# Mutating a nanobody against an AMP-binding enzyme C-terminal domain

The target is a bacterial AMP-binding enzyme C-terminal domain-containing protein.

Target sequence: MQLQVVEHQEPEISRTRDYLQTIHGVLNADVWTSGDKILARVEVNDWSILSDTDLRMACKKKLGAKLTPSLIMIERIIGERQRSAA

Starting nanobody, numbered sequentially along the chain: EVQLQESGGGLVQAGGSLRLSCAASGSTISTYMMGWYRQAPGKQREVVAVISSRGNTGYVDSVKGRFTISRDNAKNTVYLQMNSLKPEDTAVYYCNVIYPRPGINGEWGKGTLVTVSS

Modelled complex:
Amino acid sequence: MQLQVVEHQEPEISRTRDYLQTIHGVLNADVWTSGDKILARVEVNDWSILSDTDLRMACKKKLGAKLTPSLIMIERIIGERQRSAA
Amino acid sequence: EVQLQESGGGLVQAGGSLRLSCAASGSTISTYMMGWYRQAPGKQREVVAVISSRGNTGYVDSVKGRFTISRDNAKNTVYLQMNSLKPEDTAVYYCNVIYPRPGINGEWGKGTLVTVSS
């Protein structure tokens, strides 16, 4: 049986997702692994000037290099949007 | 159930360019986040670029500014434009669906070999 939305996540990368979601302008963050790398998809308000470099530097400072995503894809959300996990 | 065929690789000199293509069949990929991966001999396969269904992109630092991922949903195809190639870019390149879930990757194609000579 394939899981619905309860697929197991590594406990350490949940710290990355949780931290990203605390950053002003971030509406939602999804974090996962691909091989030994951490990837993230971050949704931000359209007024946000946050870059992937800004977010990665913040992660590195707060969580260390090991928990910093190798790649952050930023999606800018226009207007109201429901915040939800995928 | 999605079949992916990579093409466009070859031998190029450092500083050169290549454009890779990833043709999908069996299912439409327009609603999926897609990515390019590469695997050098003796290394793990690693993601280098991603593109969302809406066309937003992301890159690892080692290729940022040199590689451009794009998609043409009408052709069910994803591309990777690789400029300013370096010997460390030598690898077999693969495309696949990217899911924000652990353990879920689609079936891999055969890949396309890129060799960059100094």
């Amino acid at each position: 049986m394939q899981l619905q939305v309860v697929e197991h996540q590594e406990p350490e990368i949940s710290r990355t997702r949780d931290y990203l979601q605390t950053i002003h302008g971030v509406l939602n963050a999804d974090v996962w692994t691909s091989g030994d790398k951490i990837l993230a998809r971050v949704e931000v308000n359209d007024w946000s000037i946050l870059s992937d470099t800004d977010l990665r530097m913040a992660c590195k400072k707060k969580l260390g290099a090991k928990l910093t995503p190798s790649l952050i894809m930023i999606e800018r959300i226009i207007g109201e949007r429901q915040r939800s996990a995928a | 159930e999605v079949q992916l065929q990579e093409s466009g690789g070859g031998l190029v000199q450092a500083g050169g360019s290549l454009r890779l293509s990833c043709a999908a069949s069996g299912s439409t990929i327009s609603t999926y986040m897609m990515g390019w991966y590469r695997q050098a001999p003796g290394k793990q396969r690693e993601v280098v670029a991603v593109i969302s269904s809406r066309g937003n992109t992301g890159y690892v630092d080692s290729v940022k500014g040199r590689f451009t991922i794009s998609r043409d949903n009408a052709k069910n195809t994803v591309y990777l434009q690789m400029n300013s190639l370096k010997p460390e870019d030598t690898a077999v390149y693969y495309c696949n669906v990217i899911y924000p879930r652990p353990g879920i990757n689609g079936e891999w194609g055969k890949g396309t070999l890129v060799t960059v000579s100094s």

All structures and binding effects here are model predictions, so experiments might show something different.

## 1. Ile98 to Tyr

Mutating Ile98 to Tyr is classed as affinity-reducing in the prediction. In the parent, here the starting nanobody, this CDR3 isoleucine rests against target Trp32. The larger tyrosine may not fit there, but the model cannot place the variant reliably, so the cause is uncertain. Ile98 stays.

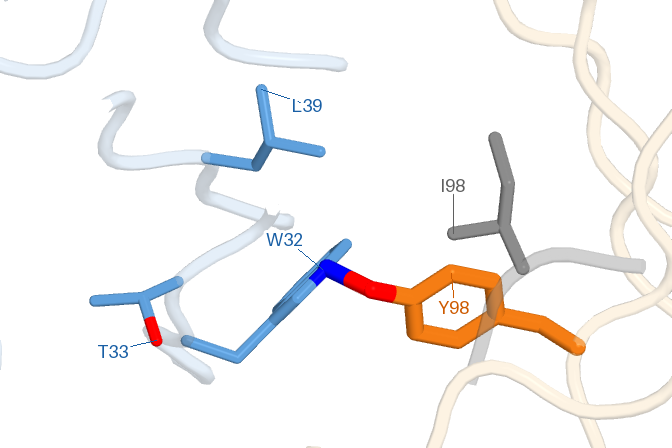
Ile98 to Tyr beside target Trp32, Thr33 and Leu39, with the old side chain gray, the new one orange and target residues blue. Here and below, any dashes link polar atoms that lie close in one sampled model; the description keeps to bonds found in a majority of the models.

## 2. Asn56 to Ser, Pro100 to Met

Compared with the parent, the variant with Asn56 to Ser and Pro100 to Met is predicted to bind better. In CDR2, the smaller serine keeps asparagine's contacts with target Met73 and Glu75. In CDR3, methionine touches target Trp32 as proline did, and also reaches target Arg41. Either mutation could be responsible, and both pass into the new parent.

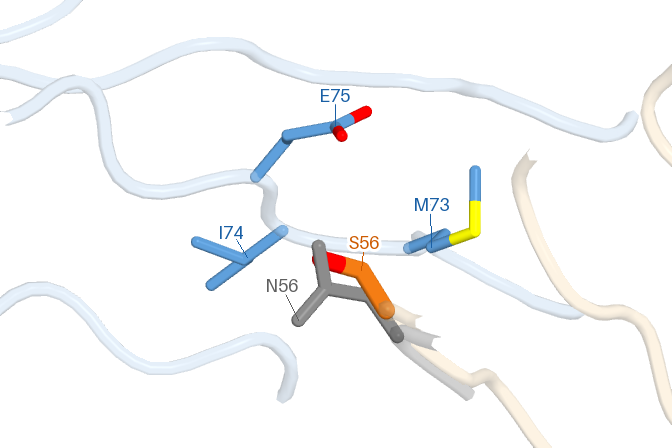
Asn56 to Ser beside target Met73, Ile74 and Glu75.

## 3. Ser56 to His, Arg101 to Met

Together, Ser56 to His and Arg101 to Met sharply lower predicted affinity. Histidine still meets target Met73 and Glu75, but binder Ser52 loses its hydrogen bond to Glu75, perhaps crowded by the ring. In CDR3, Arg101 only grazed target Gln4, Trp32 and Thr33, and methionine finds no lasting contact. Neither mutation is kept.

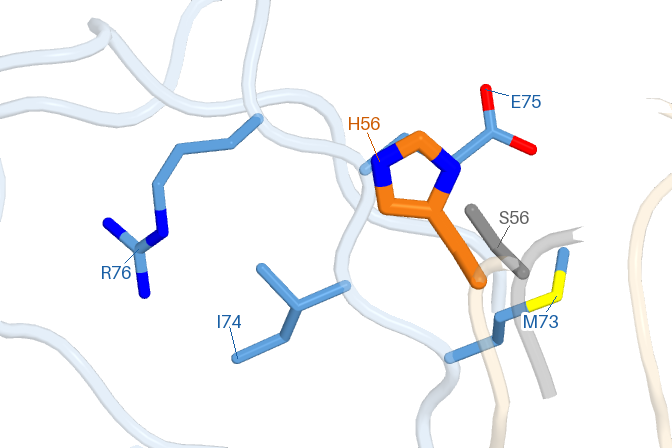
Ser56 to His beside target Met73, Ile74, Glu75 and Arg76.

## 4. Ile104 to Val

Ile104 to Val is classed as roughly neutral for predicted affinity. The shorter CDR3 side chain gives up its contact with target Gln4, while framework Glu46 gains a salt bridge to target Lys37. These changes may cancel, or both may matter little. The parent is unchanged.

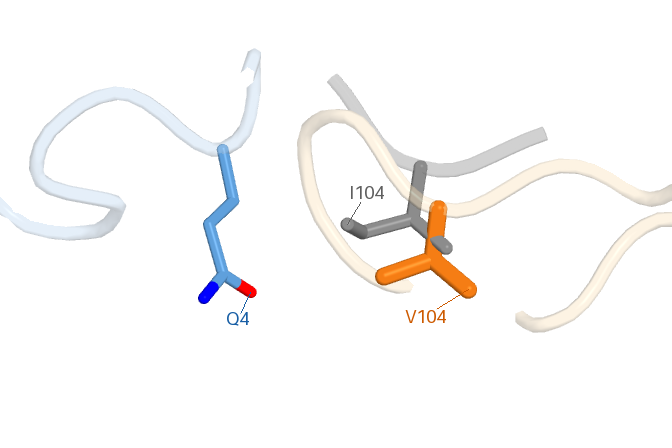
Ile104 to Val beside target Gln4.

## 5. Ser52 to Pro

The Ser52 to Pro variant is predicted to bind far worse than the parent. This CDR2 serine lies against target Met73 and hydrogen-bonds to Glu75. Proline has no hydroxyl, restricts the backbone, and only brushes target Ile74 and Glu75.

The nanobody shifts, separating binder Met33 from target Trp32 and binder Ser56 from target Met73, and breaking the salt bridge from binder Arg54 to Glu75. New contacts, from binder Ser53 to Glu75 and from Arg54 to target Ile78, apparently cannot compensate. Ser52 stays.

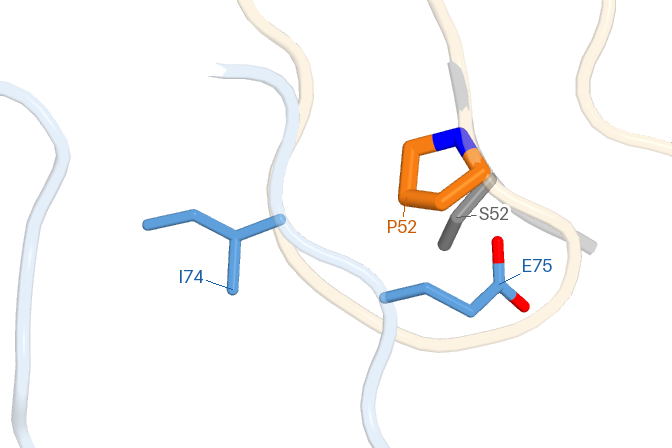
Ser52 to Pro near target Ile74 and Glu75, with the old binder laid onto the new pose.

## 6. Ile51 to Leu, Pro102 to Val

Combining Ile51 to Leu with Pro102 to Val lowers predicted affinity. Ile51 in CDR2 just reached target Met73, and Pro102 in CDR3 just reached target Thr33. Neither replacement holds a contact, though binder Met100 now meets target Asp30. Such faint contacts hardly explain the loss, which may instead involve loop shape. Both mutations are dropped.

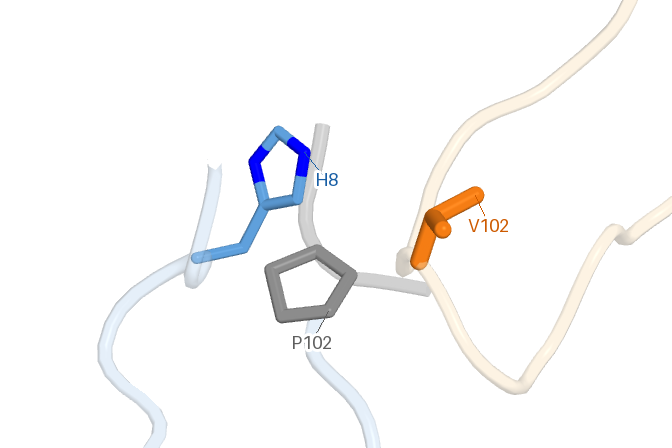
Pro102 to Val near target His8, with the old binder laid onto the new pose.

## 7. Ser56 to Pro

The prediction classes Ser56 to Pro as affinity-reducing. Proline preserves the contacts with target Met73 and Glu75. Elsewhere, binder Tyr37 gains a hydrogen bond to target Ser34, binder Arg54 a salt bridge to target Glu43, and binder Met100 a contact with target Asp30. The contacts do not account for the decline, though proline could strain CDR2. Ser56 stays.

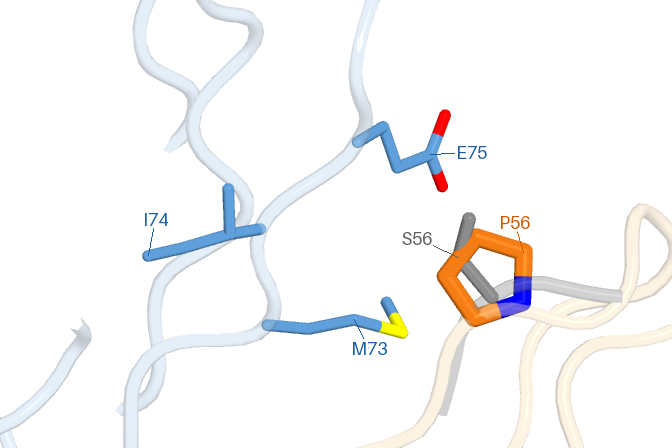
Ser56 to Pro beside target Met73, Ile74 and Glu75.

## 8. Ser56 to Ile, Met100 to Phe

With Ser56 to Ile and Met100 to Phe, the variant's predicted binding falls far below the parent's. Serine lay against target Met73 and Glu75, and methionine against target Trp32 and Arg41. Both replacements are bulkier and might clash, but no reliable bound structure emerges to show this. Neither is kept.

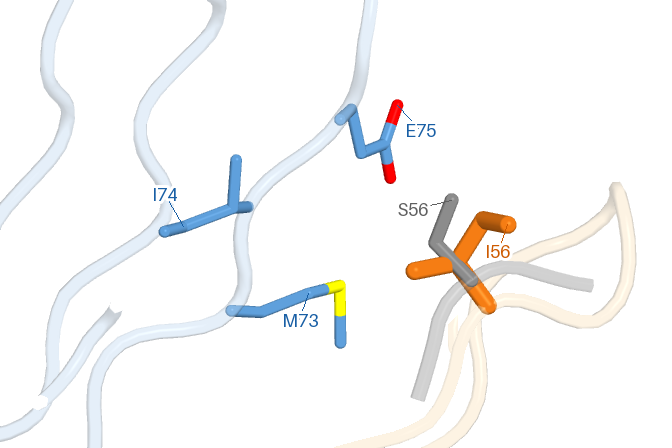
Ser56 to Ile beside target Met73, Ile74 and Glu75.

## 9. Ser52 to Glu, Ser56 to Arg

Mutating Ser52 to Glu and Ser56 to Arg greatly lowers predicted affinity. Binder Glu52 keeps the contact with target Met73 and forms a salt bridge to target Arg41, but puts a negative charge near target Glu75, where serine donated a hydrogen bond. The new arginine touches Glu75 and hydrogen-bonds to the backbone of target Ile74, but leaves Met73.

Framework Asp61 also approaches the like-charged target Asp52. Repulsion and crowding may outweigh the new bonds, and the parent stands.

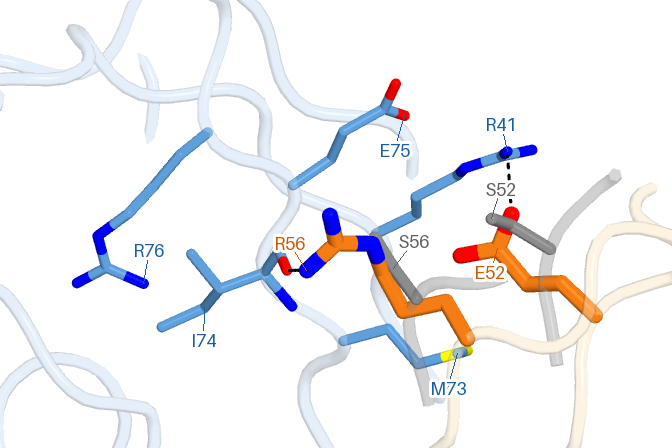
Ser56 to Arg and Ser52 to Glu among target Arg41, Met73, Ile74, Glu75 and Arg76.

## 10. Ser56 to Arg, Tyr59 to Met

Ser56 to Arg with Tyr59 to Met is classed as strongly reducing predicted affinity. The parent's serine met target Met73 and Glu75, while Tyr59, also in CDR2, skimmed target Leu71. The variant's placement is too uncertain to interpret. Both variants with arginine at binder position 56 fare badly, though neither isolates it. These mutations are discarded.

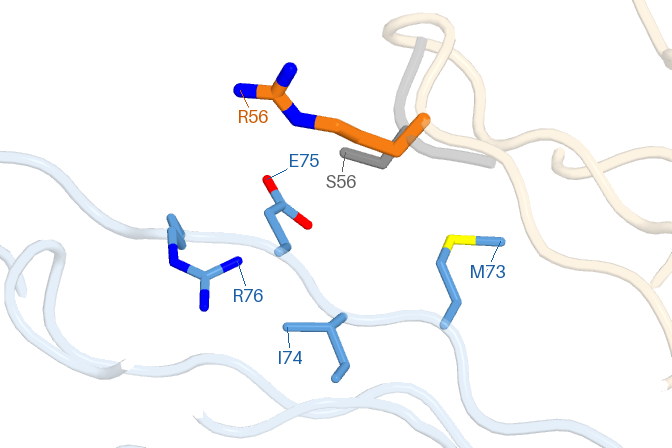
Ser56 to Arg beside target Met73, Ile74, Glu75 and Arg76.

## 11. Val50 to Leu

The Val50 to Leu variant is predicted to bind better than the parent. This CDR2 valine touched target Leu71 and Met73, whereas leucine spans Leu71 and Trp32. Its extra reach probably fills the hydrophobic patch more snugly. Binder Met100 meanwhile trades target Arg41 for Asp30. This variant becomes the parent.

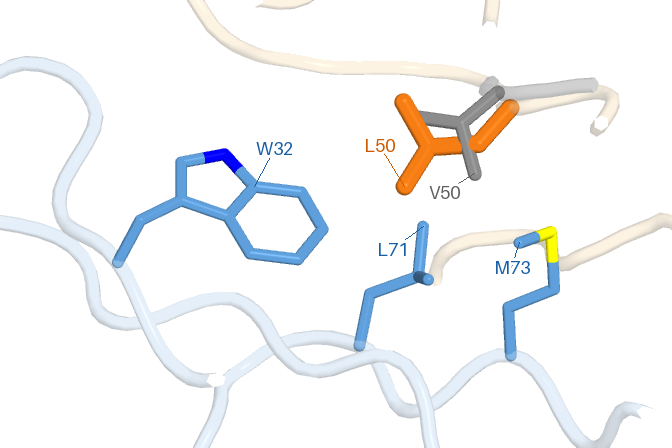
Val50 to Leu among target Trp32, Leu71 and Met73.

## 12. Ser52 to Gln, Ser56 to Gly

Together, Ser52 to Gln and Ser56 to Gly cut predicted affinity sharply. Glutamine keeps serine's interactions with target Met73 and Glu75 and adds a hydrogen bond to target Arg41. Glycine loses Glu75 and only grazes Met73. Binder Arg54 also loses its packing on Glu75, and binder Met100 leaves target Asp30. A looser CDR2 may cost more than the extra bond returns. Both serines stay.

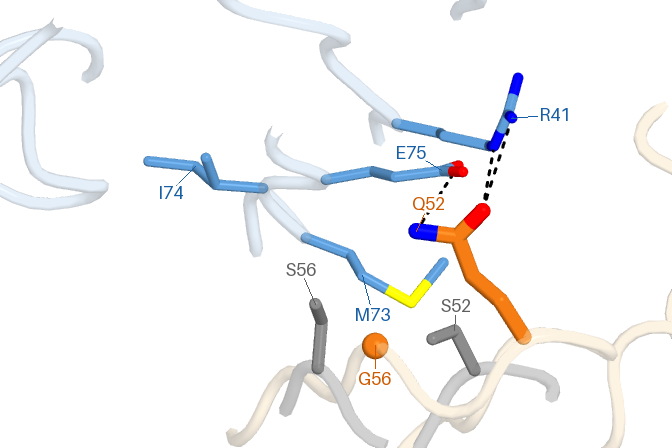
Ser52 to Gln and Ser56 to Gly among target Arg41, Met73, Ile74 and Glu75.

## 13. Tyr59 to Phe, Met100 to Pro

Tyr59 to Phe with Met100 to Pro is classed as affinity-enhancing in the prediction. Without the hydroxyl, residue 59 still skims target Leu71 but no longer target Asp52. The restored proline keeps target Trp32 and gives up Asp30, while binder Arg54 comes near the like-charged target Arg81.

These contacts do not explain the gain, although proline may stiffen CDR3 usefully. Both mutations enter the parent, and the reversal cautions against crediting methionine for variant 2.

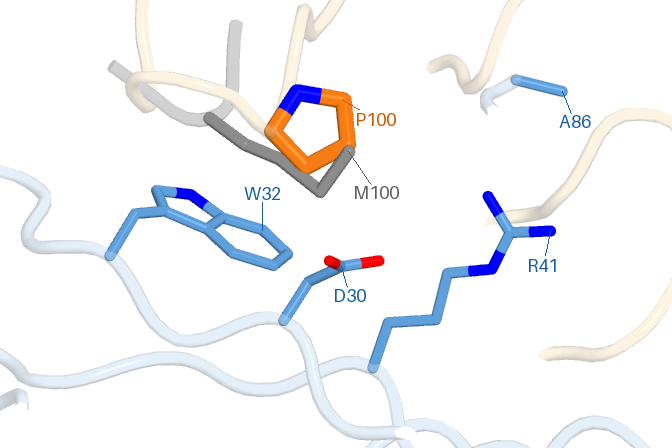
Met100 to Pro with target Asp30, Trp32, Arg41 and Ala86.

## 14. Ser52 to Asn, Ser56 to Asp

The variant with Ser52 to Asn and Ser56 to Asp is predicted to bind much worse than the parent. Asparagine reproduces serine's contact with target Met73 and hydrogen bond to Glu75. Aspartate touches Glu75 as serine did, but now sets one negative charge against another. That repulsion is a plausible cause, though binder Pro100 also leaves target Trp32. Neither mutation is kept.

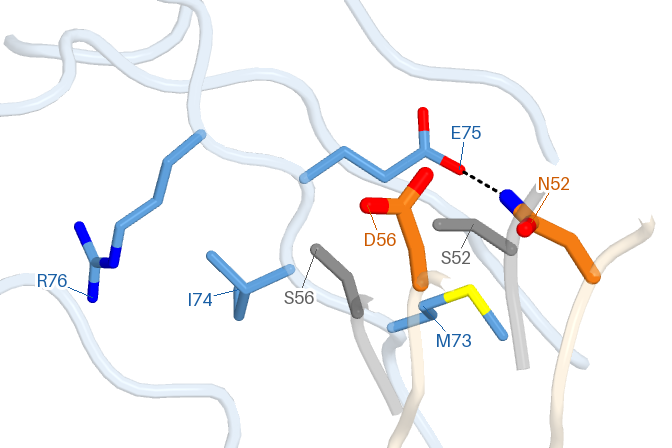
Ser52 to Asn and Ser56 to Asp beside target Met73, Ile74, Glu75 and Arg76.

## 15. Met33 to Trp, Gly58 to Thr

Combining Met33 to Trp with Gly58 to Thr steeply lowers predicted affinity. In CDR1, tryptophan meets the same target residues as methionine: Trp32, Arg41 and Met73. In CDR2, threonine firms up glycine's faint contacts with target Leu71 and Met73 and hydrogen-bonds to the backbone of target Ile72.

Yet the nanobody moves. Binder Tyr99 gains Trp32, but Leu50 loses it and Ser52 loses Met73. The added bulk may wedge the surfaces apart. The parent stands.

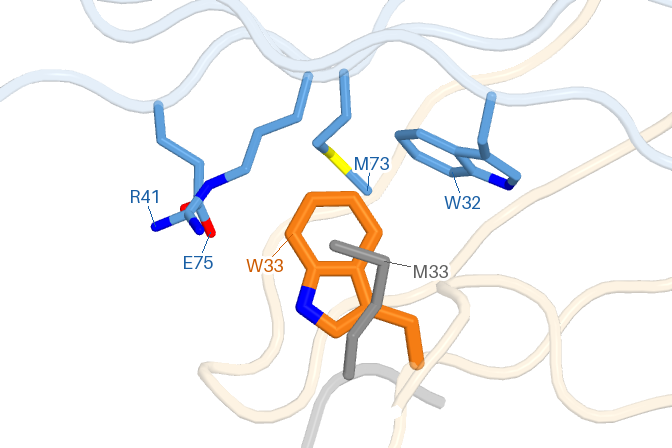
Met33 to Trp among target Trp32, Arg41, Met73 and Glu75.

## 16. Arg54 to Lys, Thr57 to Ser

Arg54 to Lys with Thr57 to Ser is classed as about neutral for predicted affinity. Lysine keeps the positive charge and the contact with target Glu75 while avoiding target Arg81. The new serine still brushes target Met73, though no longer Ile74, and binder Ser56 gains a hydrogen bond to Glu75. These conservative CDR2 mutations seem tolerated but are not carried forward.

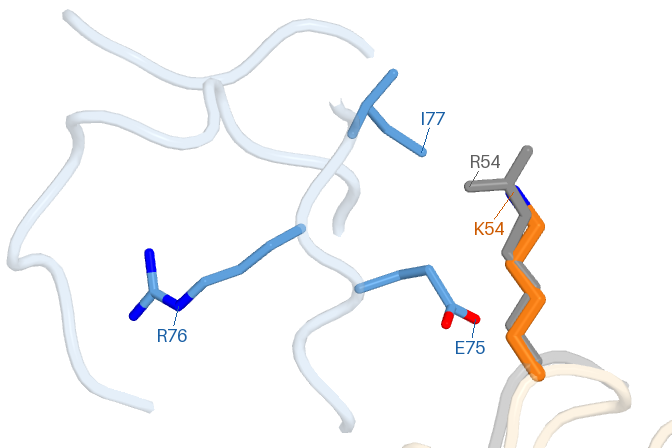
Arg54 to Lys beside target Glu75, Arg76 and Ile77.

## 17. Leu50 to Phe

The Leu50 to Phe variant is predicted to bind far worse than the parent. Leucine spanned target Trp32 and Leu71, whereas phenylalanine sits on Leu71 and Met73, and the nanobody is displaced. Binder Met33 loses Trp32, Ser56 loses target Glu75, and framework Val60 loses Leu71, although Arg54 gains a hydrogen bond to the backbone of target Arg76. The rigid ring is probably too large for a space that leucine fills better than valine. Leu50 stays.

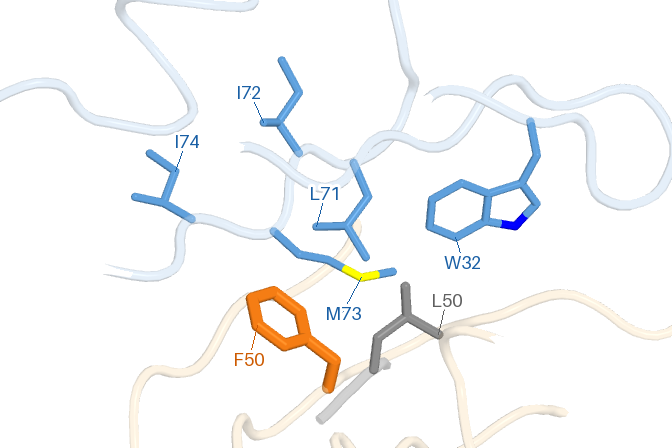
Leu50 to Phe among target Trp32, Leu71, Ile72, Met73 and Ile74.

## The final design

The best design is variant 13, which differs from the start by Val50 to Leu, Asn56 to Ser and Tyr59 to Phe. It is predicted to bind far better than the starting nanobody, with a confidently modelled interface.

Final sequence: EVQLQESGGGLVQAGGSLRLSCAASGSTISTYMMGWYRQAPGKQREVVALISSRGSTGFVDSVKGRFTISRDNAKNTVYLQMNSLKPEDTAVYYCNVIYPRPGINGEWGKGTLVTVSS

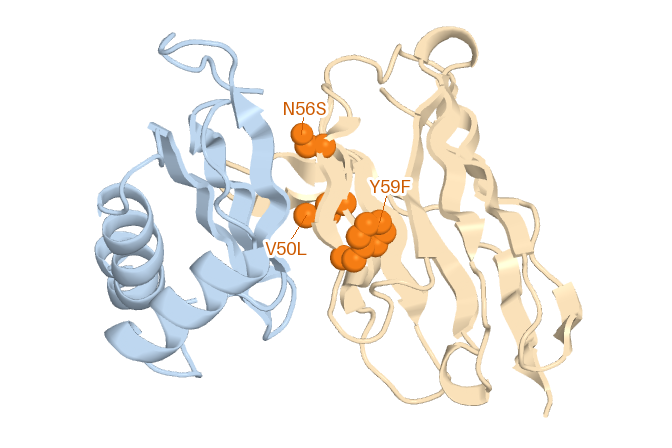
The final complex, with the target pale blue, the binder pale orange and side chains that differ from the start as orange spheres.

## What this target wants from a binder

The predictions favor medium-sized hydrophobic side chains over the target's strand residues Trp32, Leu39, Leu71 and Met73. Binder Met33, Leu50, Ile98 and Pro100 gather around Trp32, with Met33 also covering Met73, while framework Val47 and Val60 meet Leu39 and Leu71. Leucine at 50 is the only improvement isolated by a single mutation.

Around target Glu75, they favor small polar residues at binder positions 52 and 56, with Ser52 donating a hydrogen bond, and accept arginine or lysine at 54. The final model also has salt bridges from binder Asp61, Lys64 and Arg101 to target Arg56, Asp52 and Asp30 respectively, though their individual value is untested.

The predictions argue against aromatic rings at 50 and 98 and proline at 52 or 56. Less certainly, because the mutations came in pairs, they disfavor added bulk at 33, 56, 58 or 100, glycine at 56, and acidic residues beside target Glu75. Extra hydrogen bonds or salt bridges are not expected to rescue a variant that disturbs the central packing.